The target is a protein containing a DUF1874 domain, a domain of unknown function.

Target sequence: MKYLLNSAVITTPGVYEYRLITPKQAREWYSNDVISTIGYEETASALSLLLGHPVAVNRITIKMNRGDEALVFRLVLPPGSPRIDPKDKGQIMQHVNAGHWELGLLRKIGE

Starting sequence of the 69-residue minibinder: SKKLEKIKVIMIYEDDTFYIEYESEIDEDGDIDIDDVFIYDKNGKLLSQILDVDDPFEEIEKYYEKLKQ

Modelled complex:
Amino acid sequence: MKYLLNSAVITTPGVYEYRLITPKQAREWYSNDVISTIGYEETASALSLLLGHPVAVNRITIKMNRGDEALVFRLVLPPGSPRIDPKDKGQIMQHVNAGHWELGLLRKIGE
Amino acid sequence: SKKLEKIKVIMIYEDDTFYIEYESEIDEDGDIDIDDVFIYDKNGKLLSQILDVDDPFEEIEKYYEKLKQ
Repeated sequence: MKYLLNSAVITTPGVYEYRLITPKQAREWYSNDVISTIGYEETASALSLLLGHPVAVNRITIKMNRGDEALVFRLVLPPGSPRIDPKDKGQIMQHVNAGHWELGLLRKIGE
Repeated sequence: SKKLEKIKVIMIYEDDTFYIEYESEIDEDGDIDIDDVFIYDKNGKLLSQILDVDDPFEEIEKYYEKLKQ
């Protein structure tokens, strides 16, 4: 299975591989069978722009199995930045436009 | 109650490989609680142990940036 996640922090035991990727690599990875787990419209909008495809809000909890992959979007704020409310569209979109984010590919490779 | 689940991550960052081990649990509100984070180099040498972190990946990125200096 392939997922969209807004956090790389995993709570299911196992062995995972994680690496940063570019938006081009993320677009090449993306396919119609990817399951969104994005819980906020602001994050989904940011990902839609980066991927060039609509991203649905789908607030679900998942358990990754071996071989599953996830595209992870993380806001990475400059040092000293105030915390933001993830529901605040203005703040999130400002950071997205400023490039204060990372894309990563997470894969469960073992138990 | 504190149920710690062991997670191992192989992080590939700037062509270097790091092994990260941490234990996490989901608290009563559904939030993630992370105990000690251990960071190792590709040879298994312990590089860092970080307590009470919210985001272990951010801490690894900070540690990597210090190594470049």

The site centers on a target strand running from G14 to L20 and the loop before it, A8 to P13, with R74 and E102 nearby. The binder's first strand lies alongside the target strand, joined to it by backbone hydrogen bonds.

All structures and outcomes here are computed predictions, not measurements. Each mutant changes one binder residue and is compared with the baseline, the best design up to that point.

## Mutant 1: K8R

Binder K8, in the first strand, forms backbone hydrogen bonds with target G14 and Y16 and rests against V15. Is K8R a predicted upgrade over the baseline?

Result: No, it's a downgrade. The mutant has no reliable modelled position on the target. Arginine keeps the charge and could make the same backbone bonds, so the contacts leave the loss unexplained.

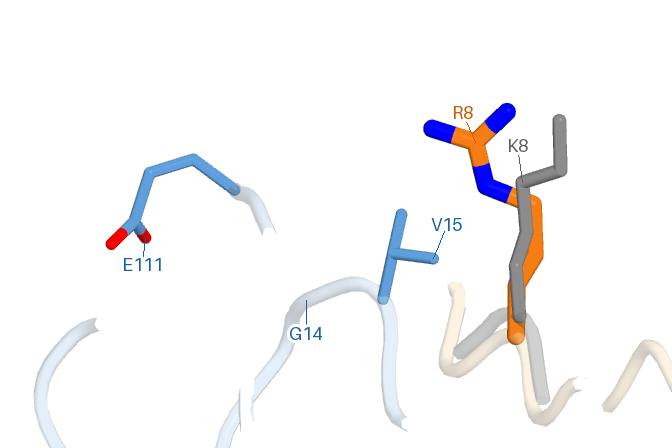
K8R beside target G14, V15 and E111, with the old side chain in gray, the new one in orange and target residues in blue. Dashes in these pictures mark polar contacts in a single prediction; some don't hold up in repeat predictions, and the text doesn't count them.

## Mutant 2: D54A

Binder D54, in a loop, forms a salt bridge with target R83. Is predicted binding lower or higher after D54A?

Result: Lower. The model cannot place this mutant with confidence. Alanine cannot form the bridge, but losing aspartate may also alter the shape of the binder's loop.

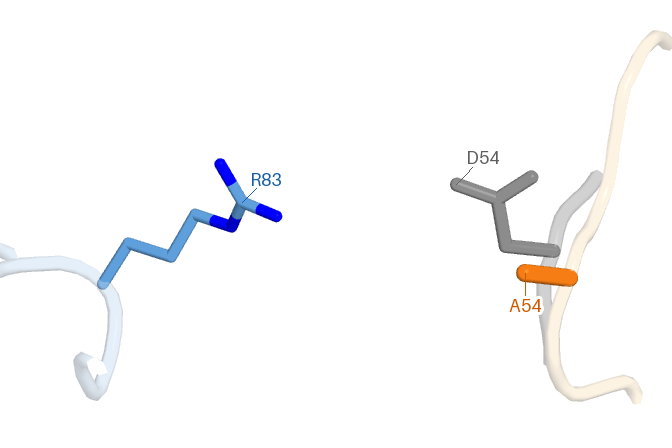
D54A with target R83.

## Mutant 3: I7Y

Binder I7, in the first strand, packs against target I10, T11 and Y16. What's the predicted binding verdict on I7Y?

Result: Unfavorable, with weaker binding expected and an uncertain placement. The spot probably suits a compact, branched hydrocarbon better than a long ring with a polar tip.

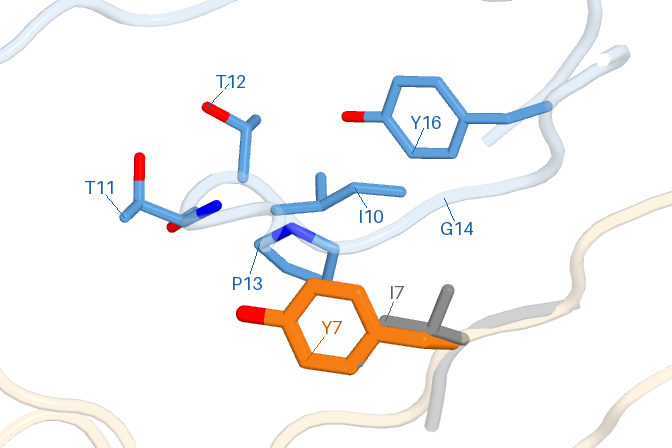
I7Y with target I10 through G14 and Y16.

## Mutant 4: M11E

Binder M11, also in the first strand, lies against the ring of target Y18. Does the M11E mutant hold the target more tightly in the model?

Result: Seemingly not; its predicted grip loosens sharply, and no dependable arrangement emerges. Methionine gives the ring a flexible, nonpolar partner, whereas glutamate likely pays heavily for shielding its charge from water.

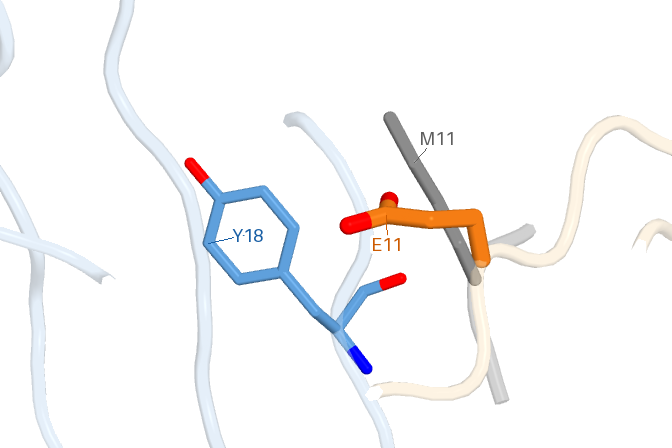
M11E, laid onto the baseline's pose, with target Y18.

## Mutant 5: I7D

This change puts a short, acidic side chain where binder I7 meets target I10, T11 and Y16. Is the target expected to be bound less tightly after I7D?

Result: Yes, far less tightly, and the docking is unresolved. Aspartate offers little nonpolar surface and is poorly suited to strands. With the tyrosine result, this suggests that both shape and hydrophobicity matter here.

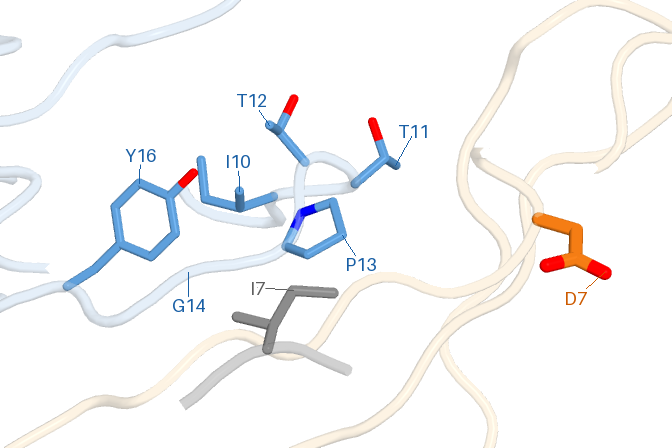
I7D, laid onto the baseline's pose, with target I10 through G14 and Y16.

## Mutant 6: D55Q

Binder D55, a loop residue just before the helix, forms a salt bridge with target R74. Which label fits the prediction for D55Q: beneficial, detrimental or neutral?

Result: Detrimental. No trustworthy complex is predicted. Glutamine can still form hydrogen bonds, but it lacks the negative charge that probably makes aspartate a good partner for this arginine.

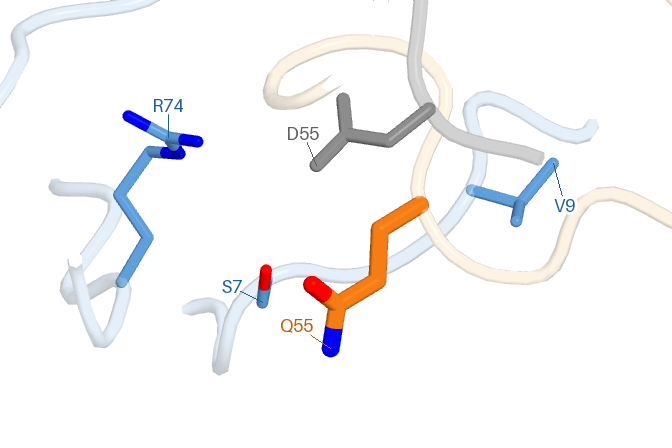
D55Q with target S7, V9 and R74.

## Mutant 7: I32G

Binder I32, in the third strand, packs against target T11. Is I32G an upgrade for predicted binding?

Result: No, it's a large downgrade, and the binder's position becomes doubtful. Glycine removes the whole side chain, which likely leaves a gap beside the target loop and may also loosen the binder's own sheet.

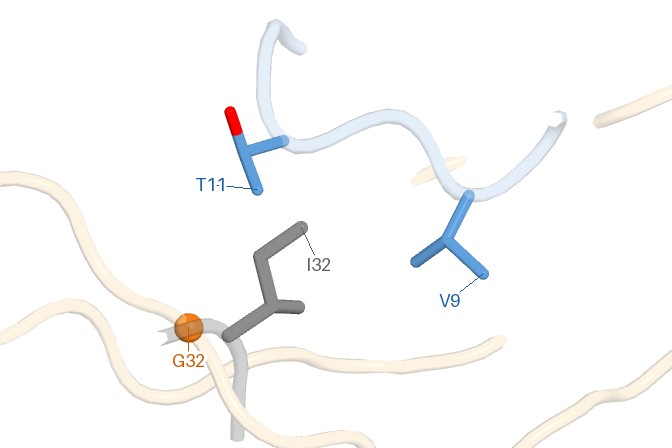
I32G, laid onto the baseline's pose, with target V9 and T11.

## Mutant 8: I60V

Binder I60, in the helix, makes no consistent contact with the target. Is modelled binding lower or higher after I60V?

Result: Neither; essentially the same, so the baseline stands. Valine also stays clear of the target, although binder K6 gains a backbone hydrogen bond with target G14. Trimming one carbon away from the interface appears easy to tolerate.

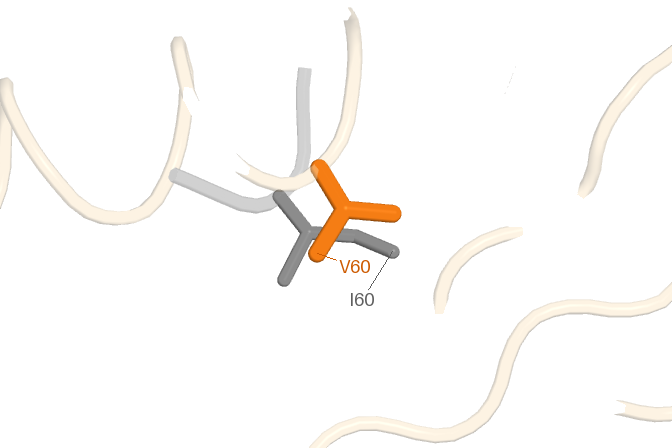
I60V, with no target residue close enough to be drawn.

## Mutant 9: E58Q

Binder E58, in the helix, only grazes target R74. What's the computed binding verdict on E58Q?

Result: Indifferent, with no real change, and it is not kept. The glutamine packs against target V76, while the salt bridge between binder D54 and target R83 disappears. These shifts may cancel, or both may matter little, in which case that bridge alone would not explain D54A.

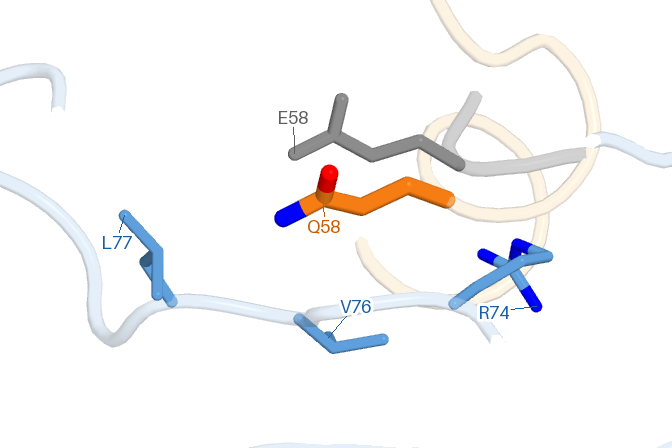
E58Q with target R74, V76 and L77.

## Mutant 10: E61Y

Binder E61, in the helix, forms a salt bridge with target R74 but also sits near the like charge of target E102. Is the E61Y mutant predicted to hold on more tightly?

Result: Seemingly not; its grip stays similar, and the baseline keeps glutamate. Tyrosine packs against target E102 and hydrogen bonds to it. The new contacts and the relief of repulsion plausibly offset the lost bridge.

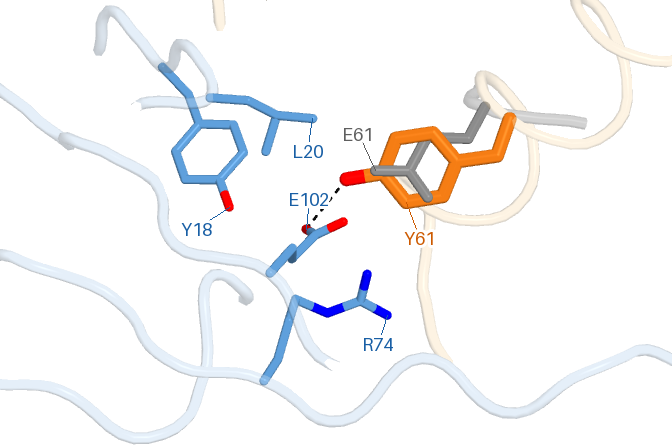
E61Y with target Y18, L20, R74 and E102.

## Mutant 11: Y22L

Binder Y22, in the second strand, hydrogen bonds to the backbone of target I10. Will the target be bound less tightly in the model after Y22L?

Result: Yes, much less tightly, with no well-defined docking. Leucine is shorter and has no hydroxyl, so it probably leaves a backbone group in the target loop without its partner.

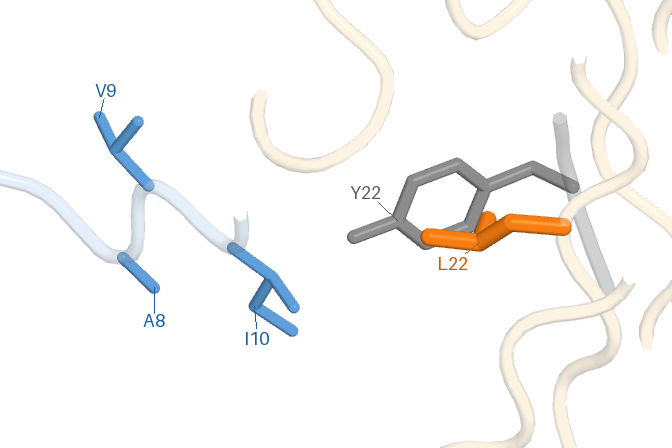
Y22L with target A8, V9 and I10.

## Mutant 12: E5W

Binder E5, early in the first strand, rests against target P13. Is E5W predicted to be beneficial, detrimental or neutral?

Result: Strongly detrimental. The model finds no convincing placement. Aromatic rings often stack well on proline, but this large, rigid side chain may not fit the local shape where the two chains meet.

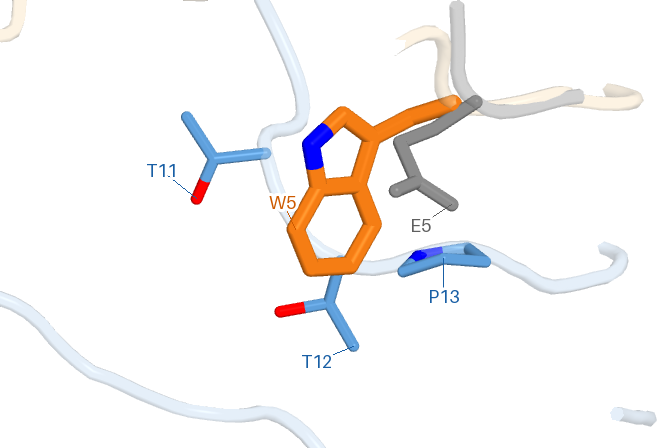
E5W with target T11, T12 and P13.

## Mutant 13: E5G

Here the side chain of binder E5, which rests against target P13, is removed altogether. Is E5G a predicted upgrade over the baseline?

Result: Yes, it's an upgrade, and it becomes the baseline. Glycine only brushes target P13, but binder I7 now reaches target T12 and P13, and binder K6 forms a backbone hydrogen bond with target G14. Two links are lost: binder S24 to the backbone of target I10, and binder D54 to target R83. Glycine's flexibility may let the strand settle more closely along the target loop.

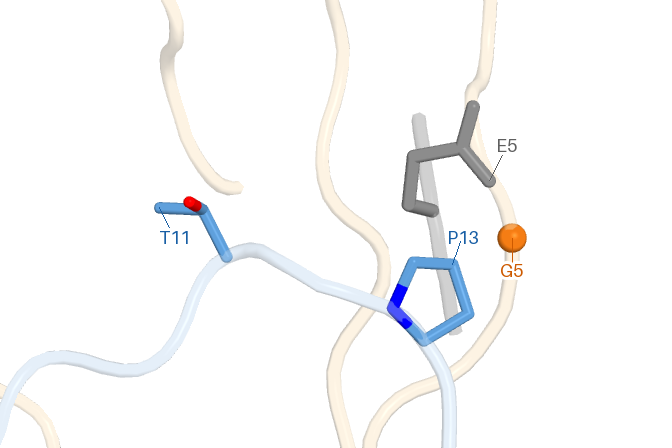
E5G with target T11 and P13.

## Mutant 14: Y22L with G5

In the new baseline, binder Y22 both packs against target I10 and hydrogen bonds to its backbone. Is predicted binding lower or higher after Y22L in this setting?

Result: Far lower, and again the placement is unreliable. The same loss in two backgrounds suggests that nonpolar bulk alone cannot replace tyrosine's ring and hydroxyl.

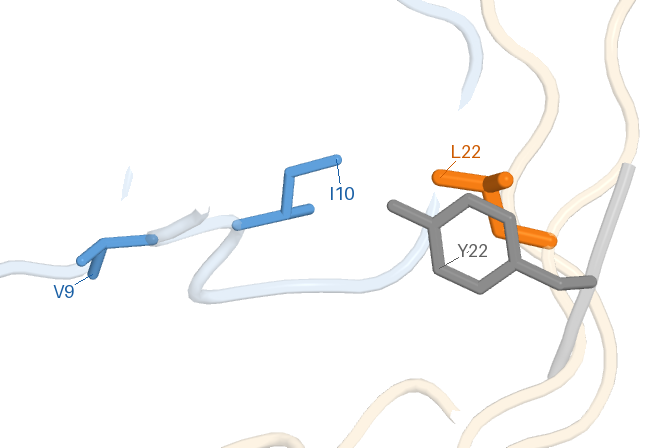
Y22L in the G5 background, with target V9 and I10.

## Mutant 15: I7D with G5

Binder I7 now packs against target I10, T11, T12, P13 and Y16. What's the predicted verdict on I7D here?

Result: Very unfavorable, with much weaker binding expected and no settled position on the target. As before, the likely cost is a charge in place of close nonpolar packing.

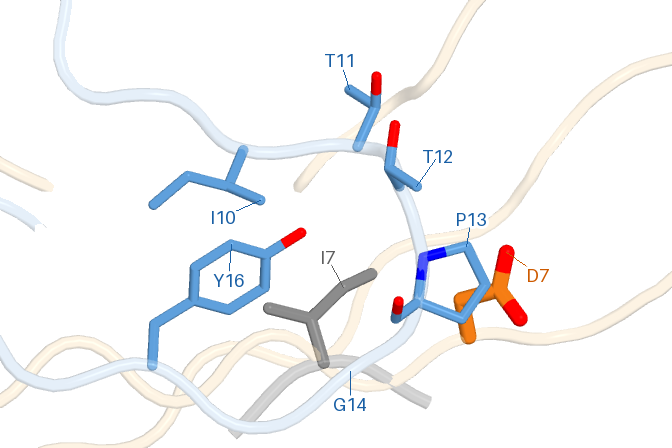
I7D, laid onto the G5 baseline's pose, with target I10 through G14 and Y16.

## Mutant 16: L4K

Binder L4, near the start of the first strand, makes only glancing contact with target T11 and P13. Does the L4K mutant hold on more tightly in the prediction?

Result: Seemingly not; its modelled grip loosens greatly. Lysine makes no lasting contact, and packing is lost between binder S24 and target T11 and between binder P56 and target V9. Leucine may therefore help by keeping other parts of the binder in position.

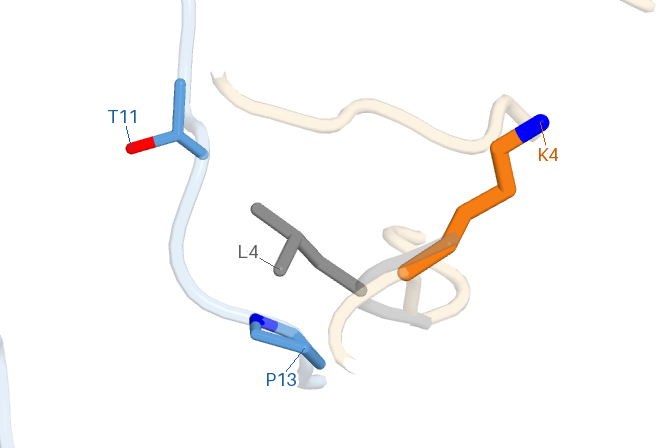
L4K with target T11 and P13.

## Mutant 17: G5A

Binder G5 just brushes target P13, and alanine adds a single methyl group. Is the target expected to be bound less tightly after G5A?

Result: Yes, far less tightly, and the model loses confidence in the complex. Size alone is an unlikely explanation, since the starting design accommodates glutamate. This stretch may prefer a backbone shape that glycine adopts most easily, though the contacts do not settle the point.

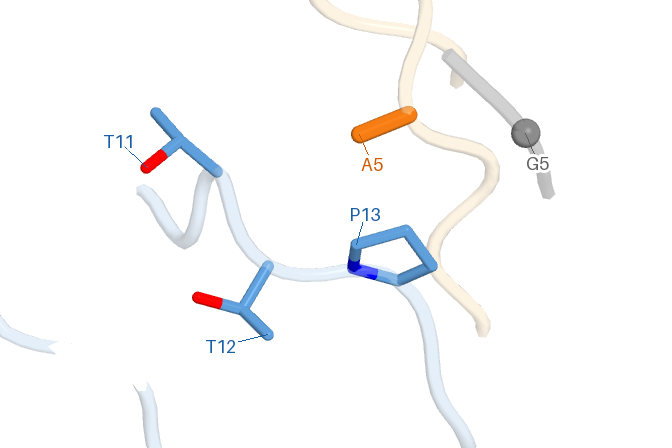
G5A with target T11, T12 and P13.

## Mutant 18: I12F

Binder I12, in the first strand, packs against target E17 and R19 and forms a backbone hydrogen bond with target Y18. Which predicted label suits I12F: beneficial, detrimental or neutral?

Result: Strongly beneficial, so F12 joins G5 in the baseline. Phenylalanine keeps the same partners, and its broad ring may cover the long E17 and R19 side chains better. Elsewhere, binder D55 gains packing against target A8, while binder I7 loses target T11 and T12, and binder Y22 stops packing against target I10. The contacts alone do not account for so large a gain.

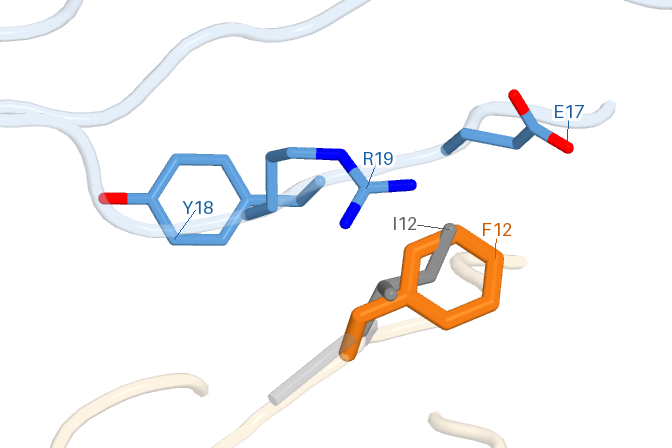
I12F with target E17, Y18 and R19.

## Mutant 19: V9I

Binder V9, in the first strand, packs against target Y16. Is V9I an upgrade over the baseline for predicted binding?

Result: Yes, it's an upgrade, and it is carried forward. Isoleucine touches target I10 as well as Y16. Binder I7 regains target T11 and T12, and binder Y22 packs against target I10 again. The extra carbon probably fills a small space while keeping the branched shape that suits a strand.

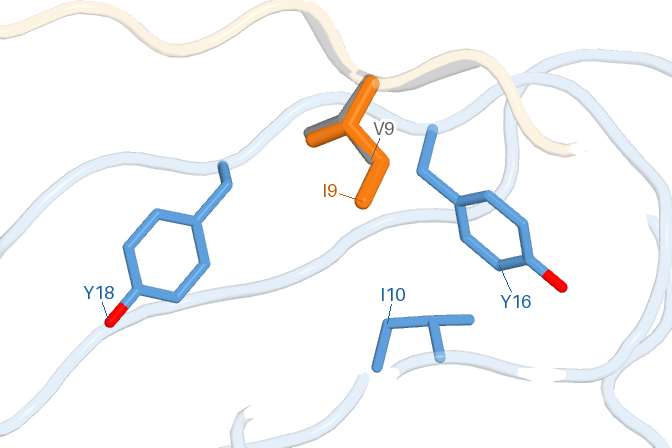
V9I with target I10, Y16 and Y18.

## What the predictions favor

The best design overall is E5G/V9I/I12F. It is predicted to bind far better than the starting design, with a confidently modelled interface.

Final sequence: SKKLGKIKIIMFYEDDTFYIEYESEIDEDGDIDIDDVFIYDKNGKLLSQILDVDDPFEEIEKYYEKLKQ

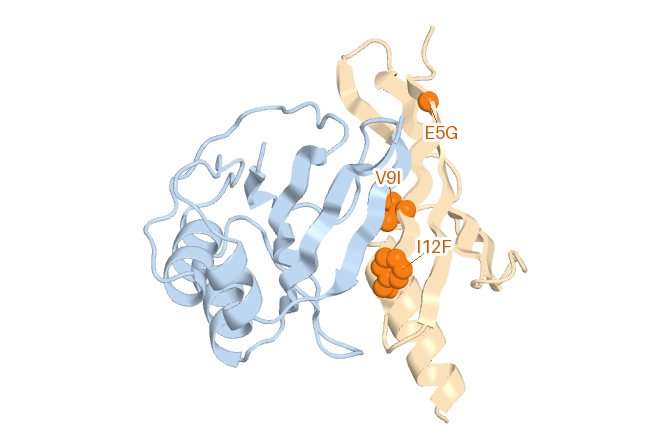
The final complex, with the target in pale blue, the binder in pale orange and the side chains that differ from the start as orange spheres.

The predictions favor a binder strand that pairs with the target's, using the backbone of binder positions 6, 8, 10 and 12 to bond with target G14, Y16 and Y18. Along it they favor isoleucine at 7 and 9, against target Y16 and the adjoining loop, methionine at 11 against target Y18, and phenylalanine at 12 across target E17 and R19. Lysine does better than arginine at 8, and glycine is the best residue tried at 5.

Around the target loop, the preferred binder residues are leucine at 4, tyrosine at 22 to bond with the backbone of target I10, and isoleucine at 32 against target T11. Aspartate is favored at binder 55, facing target R74, and also at 54, although the best design lacks the bridge to target R83. Binder helix positions 58, 60 and 61 each tolerate the one change tried.

The changes to avoid in the binder are a charge in place of the nonpolar residues at 4, 7 or 11, tyrosine at 7, alanine or tryptophan at 5, leucine at 22, glycine at 32, and loss of the aspartate at 54 or 55.